Our target is an SRPBCC family protein from Bacteroidota, possibly a single domain of it. Its site is a largely hydrophobic surface built from helices, strands and loops, with charged residues around the rim. Facing it is a 72-residue minibinder with two helices.

Here is the target: MSKTHVTGESCFINKPADAVFDLFSDFSRLADTLPEEHKDKVTITQDTILANAQGMQVGVKVTERQAPSLIVMEQHGSVPFSFNLYVHIRPQEEGCRLQLELDAQLNMMMKMMLGGKLQEFVNQFTSKLAEGLNK

And here is the starting binder: DEDEELFAFARRFADELVEDVEEEFRRRFGGDDDDDDDERRETLKKLISFLKNIFPLFLSFFFRAVRRFRNQ

This is the structural model for those sequences.
């Protein structure tokens, strides 16, 4: 296992930092957004999301919240590798910049199979979140 | 519908990632079995199962949260 570090490009969001932070601050507020077909597969608390499928229990757990600028999540459940996801929210002008940072402990085989997909994911996920928040 | 693009992205990205990982898995493990590779093979199968079955749920959850935020 060795450390893989990915830093995404930041994206501008035309909403205040504390409003964007609130989106990630309490997962339980979002439980009723789940479609009915997912409600028996996903368990949500304030700090955790745990998905259950195919005999796997995998999710994320928030380990740190520093309002309005940082949320840190780690792997939760029976995951094939460990990771930390950093959600950075930095005030800028009348809005903020969203930037995701991922640290993962991957063996050589997982690195080869994922290739550049972690970097692509972090950039595209950030971009799509920002695109949605800016509408 | 504008929100459909977010969900379409989630579905497309997950599907493409699964295809790429499955192809690489087949390339590396499509031949004879090796005892030293059994644990690696099982770990990679868990990764593929996660990407197929769980990862799209997480993406969908966060994009639904964005929709909720925008509608408030």
């Amino acid at each position: 296992m060795s450390k893989t570090h990915v830093t995404g490009e930041s994206c501008f969001i035309n909403k205040p930092a504390d409003a964007v932070f609130d989106l990630f601050s309490d997962f339980s507020r979002l439980a009723d957004t789940l479609p009915e077909e997912h409600k028996d597969k996903v368990t949500i608390t304030q700090d955790t999301i745990l998905a259950n499928a195919q005999g796997m229990q995998v999710g994320v757990k928030v380990t740190e919240r520093q309002a309005p600028s940082l949320i840190v999540m780690e792997q939760h459940g029976s995951v094939p590798f460990s990771f930390n996801l950093y959600v950075h929210i930095r005030p800028q002008e009348e809005g903020c910049r969203l930037q995701l940072e991922l640290d993962a402990q991957l063996n050589m085989m997982m690195k080869m199979m994922l290739g550049g997909k972690l970097q692509e994911f972090v950039n595209q996920f950030t971009s799509k979140l920002a695109e949605g928040l800016n509408k | 519908d504008e929100d459909e693009e977010l969900f379409a992205f989630a579905r497309r990205f997950a599907d493409e990632l699964v295809e790429d990982v499955e192809e690489e898995f087949r390339r590396r493990f499509g031949g004879d079995d090796d005892d030293d590779d059994d644990e690696r093979r099982e770990t990679l199968k868990k990764l593929i199962s996660f990407l197929k079955n769980i990862f799209p749920l997480f993406l969908s959850f966060f994009f639904r949260a964005v929709r909720r935020f925008r509608n408030q």

All the structures and outcomes we discuss are computed, and none comes from an experiment. Each round makes one or two substitutions in the best design so far and is judged against that design.

## Round 1: R28V and A65F

We begin with R28V and A65F, and the design ranks far lower. In the first helix, binder position 28 trades target M112 for M109. In the second, A65 already touches target L23 and L30, and phenylalanine adds F27. The ring may be too bulky here, but we cannot separate its effect from losing the arginine. Neither substitution stays.

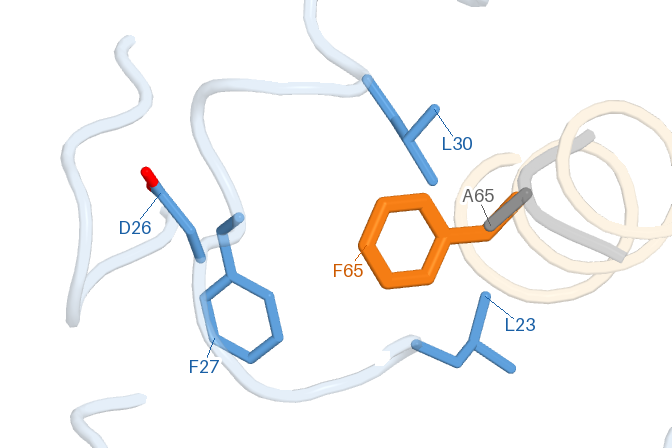
A65F near target L23, F27 and L30, with the old side chain in gray, the new one in orange and target residues in blue. The close-ups each come from a single predicted structure, whose polar contacts are dashed; the text follows the consensus of the predictions, so the two can differ.

## Round 2: F29Y

F29Y, in the first helix, is predicted to be harmless but brings no gain. Either ring lies against target M109, so there seems to be room for a hydroxyl. Elsewhere, binder F58 loses touch with target I49, A51 and V58, while binder F61 reaches target F27. We keep the phenylalanine.

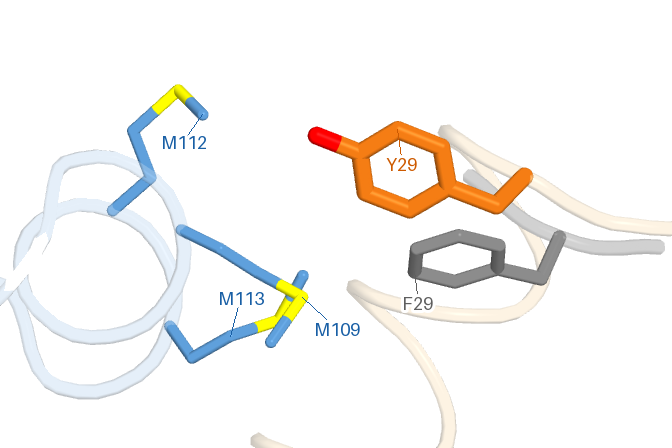
F29Y beside target M109, M112 and M113.

## Round 3: F62Y

With F62Y, the modelled interface deteriorates. Binder F62, in the second helix, sits among target F24, F27, I49 and F125. Tyrosine keeps the aromatic neighbours but loses I49. This is the same chemical change as last round, but such oily surroundings probably leave the hydroxyl without a hydrogen-bonding partner. The starting design remains our reference.

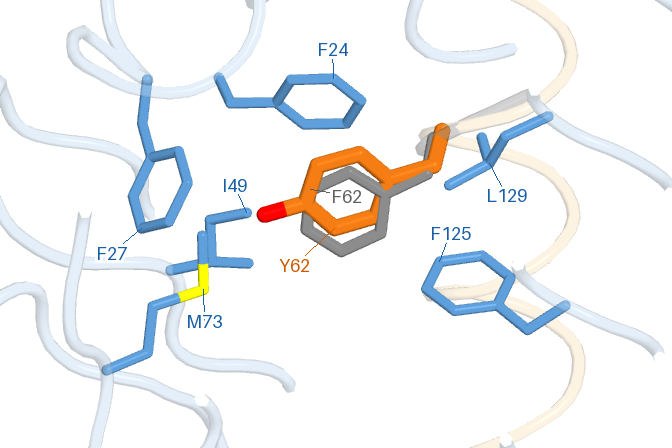
F62Y among target F24, F27, I49 and F125.

## Round 4: F13L and L44K

Next come F13L and L44K, and the design ranks higher. In the first helix, leucine 13 retains target F121 and Q124 but lets go of E120. In the second, lysine 44 retains target M113 and gives up M109, which binder R40 now touches. Leucine may fit more comfortably, or lysine may suit a partly exposed position; the pair doesn't tell us which. Both go forward.

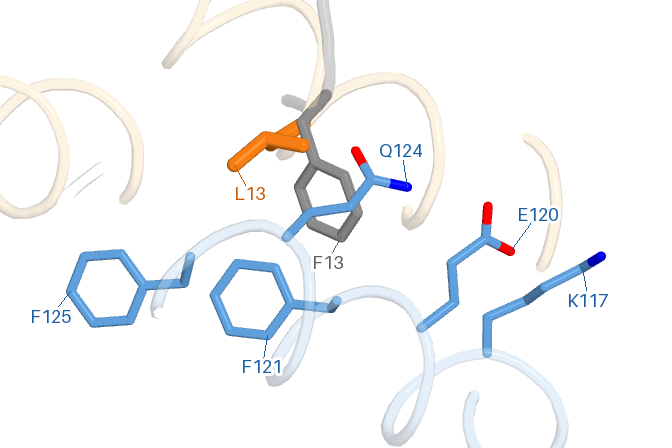
F13L near target E120, F121 and Q124.

## Round 5: D20S and N53H

Adding D20S and N53H improves the modelled interface. Binder serine 20 rests against target K117, as the aspartate did, and also forms a hydrogen bond to the backbone of target M113. Nearby, binder L17 gains target L114. Binder position 53 touches target Q54 before and after. A short side chain that lets the first helix settle closer is a plausible explanation, though the histidine may contribute. Both join the best design so far.

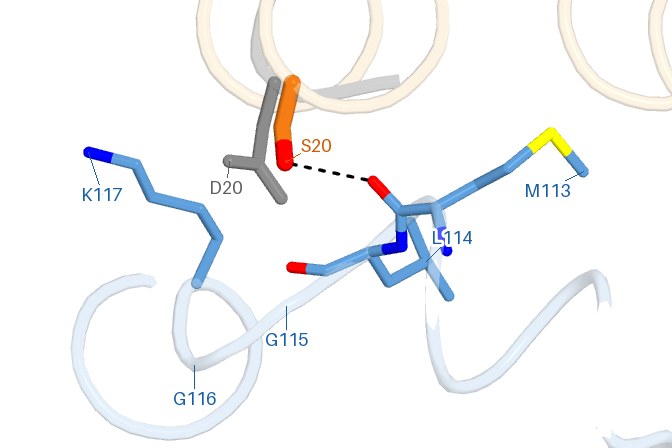
D20S alongside target M113, L114 and K117.

## Round 6: L6F

L6F is predicted to be harmful. Binder L6, early in the first helix, only grazes target K128, and phenylalanine finds no lasting partner. The salt bridge from binder E2 to target K135 disappears, as do contacts from binder V66 and R68 to target L23. The larger ring may shift the helices while offering nothing in return. Leucine stays.

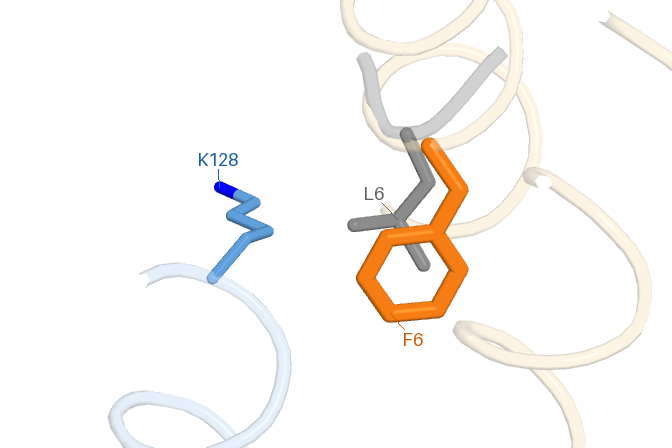
L6F near target K128.

## Round 7: F55S

After F55S, the ranking is essentially unchanged. Binder F55, in the second helix, leans on target F121, and serine loses that contact. Meanwhile binder F50 picks up target F81, and binder R64 picks up target T33. Perhaps these compensate, or perhaps binder L13 and L17 already cover F121 well enough. We retain F55.

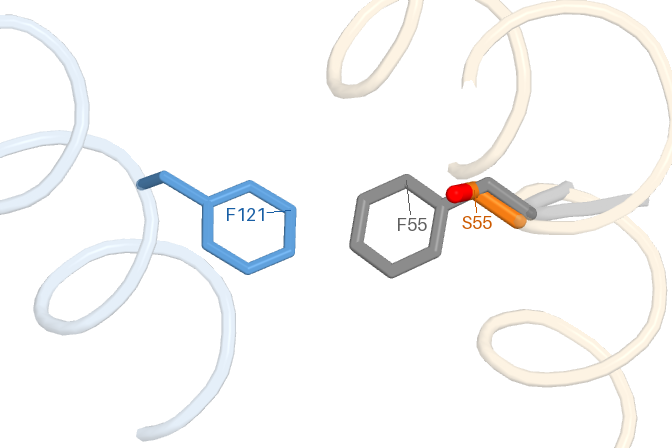
F55S opposite target F121.

## Round 8: L47Y and F61K

The second-helix pair L47Y and F61K is expected to hurt badly. Tyrosine 47 presses on target F81 and M110, which leucine merely brushed. Binder F61 lies among target L30, L34, I44 and I49; lysine loses L30 and I49, while gaining V42 and a salt bridge to D32. That bridge may be poor payment for putting a charge in a hydrophobic patch, though the tyrosine could also be costly. We discard both.

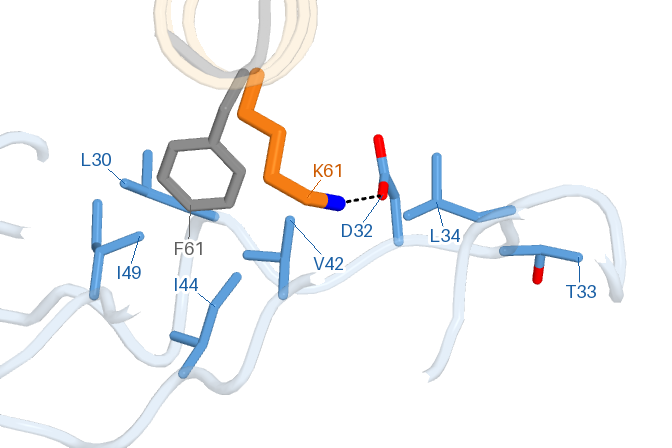
F61K among target L30, D32, L34, I44 and I49.

## Round 9: R40K

R40K, in the second helix, is predicted to be neutral. Both side chains are long and positive, and both rest on target M109, suggesting that their hydrocarbon stems serve equally well. Binder T43 loses target M110 without apparent cost. Arginine remains.

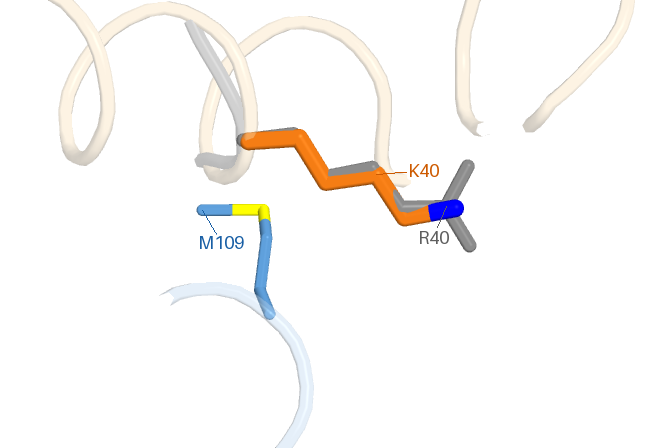
R40K next to target M109.

## Round 10: E16N and L47F

When we combine E16N and L47F, the modelled interface deteriorates sharply. Asparagine 16 removes a negative charge close to target E120, which looks sensible, but makes no stable contact. Phenylalanine 47 meets target F81 and L114, while binder F62 loses target I49 and binder V66 and R68 lose target L23. A ring at 47 has now accompanied a large drop twice. It may lever the second helix out of place, although neither round tests it alone. Neither substitution is kept.

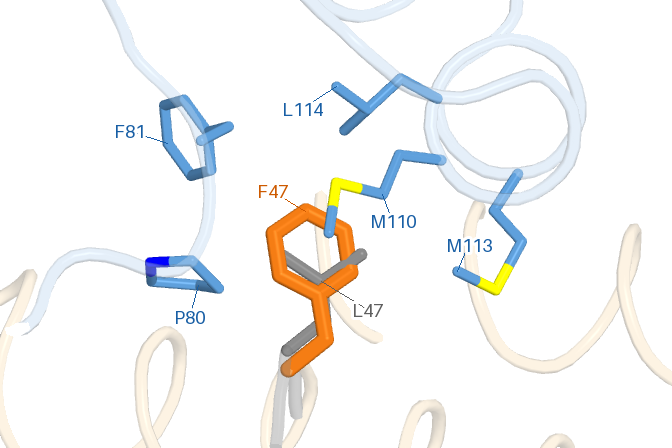
L47F near target F81, M110 and L114.

## Round 11: F25Y and F62Y

Together, F25Y and F62Y rank lower. In the first helix, tyrosine 25 preserves the contacts with target M109 and M113. Tyrosine 62 again loses target I49, and binder V66 and R68 come away from target L23. Given round 3, the hydroxyl at 62 is the likelier cause. We set the pair aside.

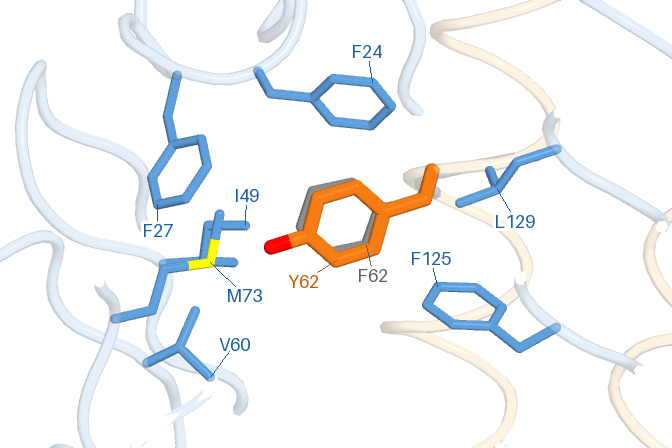
F62Y surrounded by target F24, F27, I49 and F125.

## Round 12: I54L and F58L

I54L with F58L leaves the ranking about where it was. Both binder positions face the target's strands. Leucine 54 keeps target A51, A53 and V58 and adds N52 and M56. Leucine 58 loses target I49 but holds A51, V58 and G59. This surface seems to accept different hydrophobic shapes, unless a gain and a loss cancel. The best design so far stands.

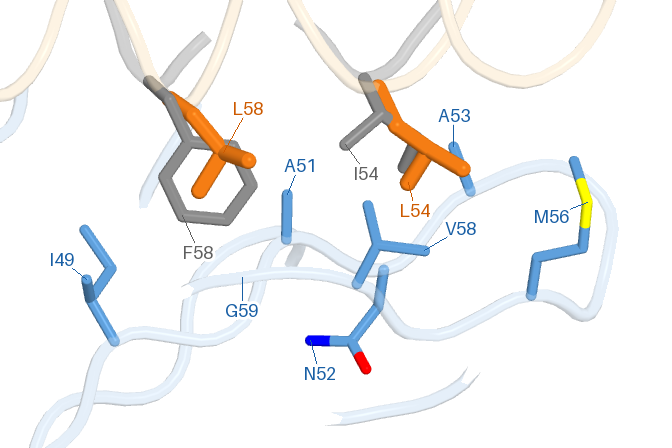
I54L and F58L against target I49, A51, A53, M56 and V58.

## Round 13: E24R and L57I

The pair E24R and L57I is expected neither to help nor to hurt. Despite the reversed charge, binder position 24 still lies on target M112 and M113, and now reaches G115. Those partners are uncharged, so side-chain length may matter more than sign. Isoleucine 57 touches target H38 just as leucine did. We carry neither forward.

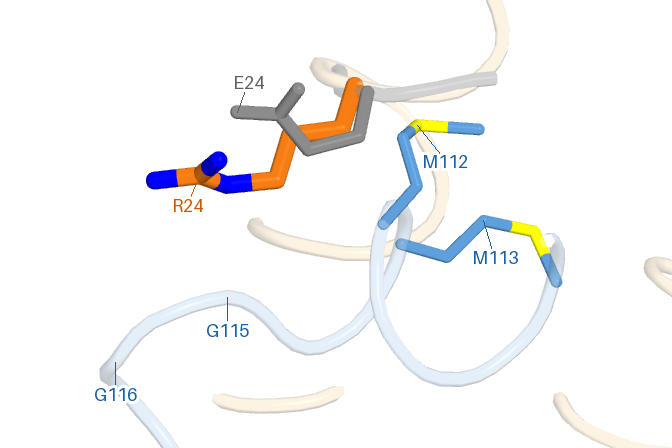
E24R beside target M112, M113 and G115.

## Round 14: V21Y and R28H

With V21Y and R28H, both in the first helix, the design ranks much lower. Binder V21 nestles against target M113 and L114, and tyrosine extends to M110 as well. Histidine 28 keeps target M112, while binder E2 loses its salt bridge to target K135. Crowding at 21 is one reading, but round 1 also replaced R28 and fell steeply, so the arginine may matter. Both are dropped.

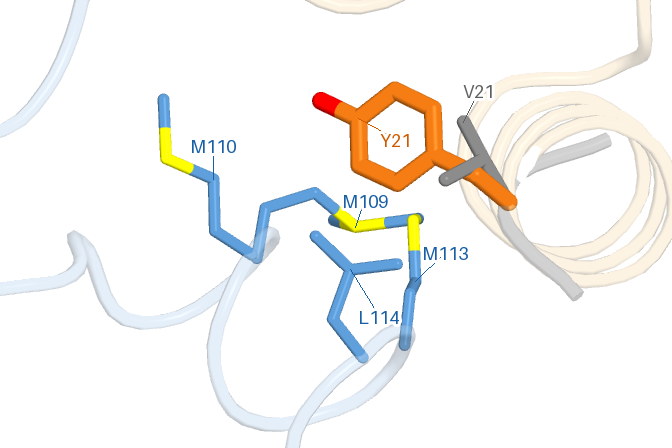
V21Y near target M110, M113 and L114.

## Round 15: L17F and V66E

L17F and V66E together are predicted to be very harmful. Phenylalanine 17 adds target L118 to its contacts with L114, K117 and F121, but binder S20 loses its hydrogen bond to the target backbone. Late in the second helix, glutamate 66 keeps target G132 and L133 and loses L23 and F24. A carboxylate probably sits poorly in that hydrophobic corner, and the larger ring may push the first helix outward. We keep L17 and V66.

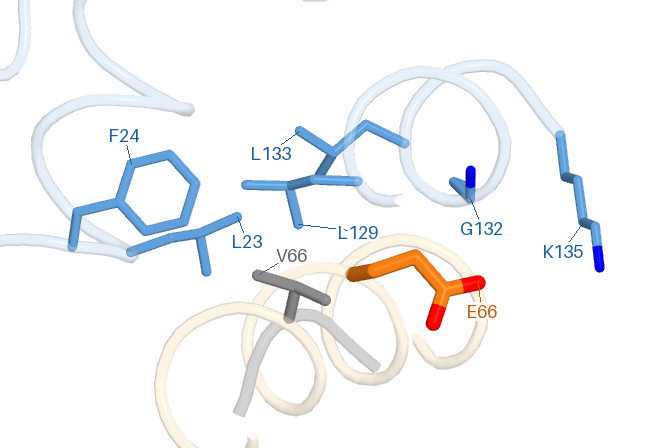
V66E near target L23, F24, G132 and L133.

## Round 16: F25Y

On its own, F25Y is predicted to be harmless, with no real advantage. The ring still covers target M109 and M113, presumably leaving the hydroxyl room. This strengthens our inference that F62Y caused the decline in round 11. F25 stays.

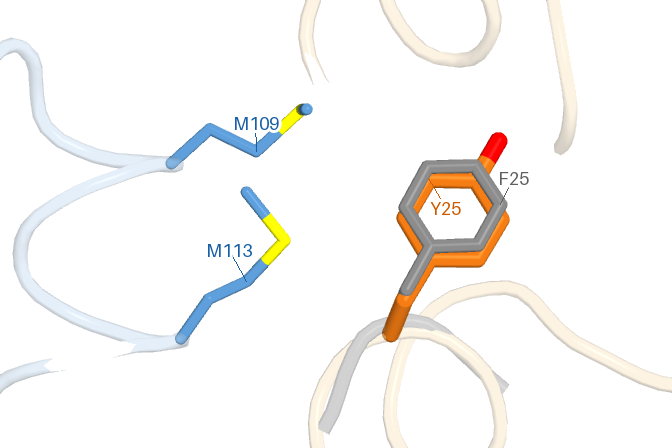
F25Y against target M109 and M113.

## Round 17: I54G

I54G is predicted to be helpful. Isoleucine rested on target A51, A53 and V58, and glycine only skims that surface. Elsewhere, binder L47 gains target M110, binder F50 gains target V79, and binder D3 forms a hydrogen bond to target H38, although binder F7 and L57 lose H38 and the E2 salt bridge goes. Glycine usually destabilizes a helix, but removing bulk here may let the second helix seat better. That would fit round 12, where the similarly sized leucine came with no gain. We keep the glycine.

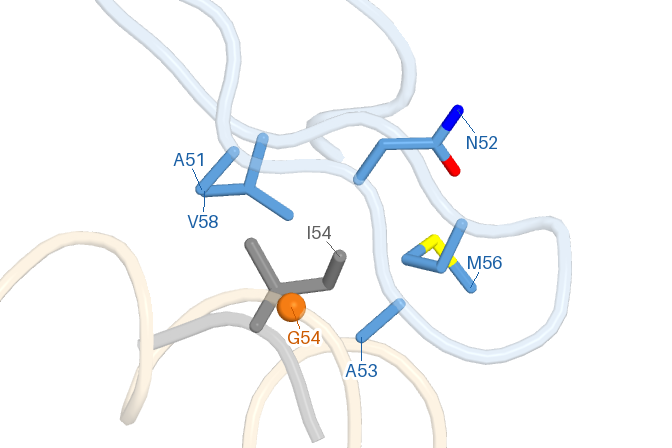
I54G facing target A51, A53, M56 and V58.

## The resulting design

The best design overall carries F13L, D20S, L44K, N53H and I54G. It ranks far higher than the start, and its interface is predicted with confidence.

Its sequence is: DEDEELFAFARRLADELVESVEEEFRRRFGGDDDDDDDERRETKKKLISFLKHGFPLFLSFFFRAVRRFRNQ

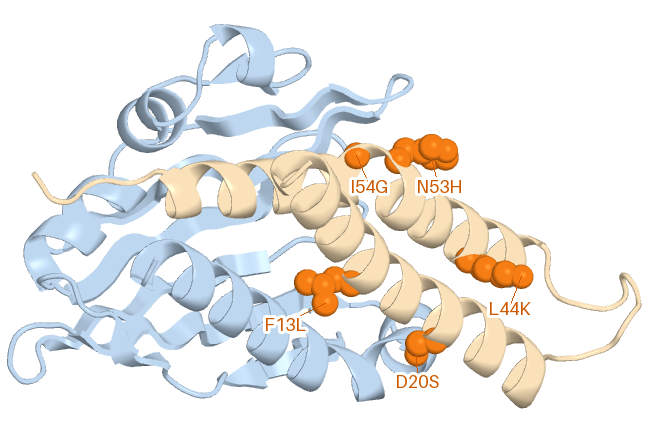
The final complex, with the target in pale blue, the binder in pale orange and side chains that differ from the start as orange spheres.

## What this target wants

The predictions favor a hydrophobic second helix, with binder F61, F62 and V66 covering target F24, F27, L30, I44 and I49, and binder L59 and F63 against target F125. The clearest lesson is phenylalanine over tyrosine at binder position 62. Charges at 61 and 66 also look unfavorable, though each came with another substitution. Toward the target's strands, the models prefer glycine at binder position 54, between hydrophobic residues at 50 and 58, and H53 hydrogen-bonds to target Q54.

Along the first helix, they favor modest aliphatic side chains at binder positions 13, 17 and 21, facing target M113, L114 and F121, with serine 20 reaching the target backbone. The evidence for these, and for K44 and H53, comes from pairs. Binder positions 25 and 29 accept either phenylalanine or tyrosine against the target's methionines, 24 and 40 tolerate other long charged residues, and R28 is probably worth keeping.

Finally, the predictions discourage adding bulk just to make contacts. An aromatic ring at binder position 6 ranks lower alone, and new rings at 17, 21, 47 and 65 each appear only in designs that rank far lower. This site seems to reward side chains sized to let both helices lie close.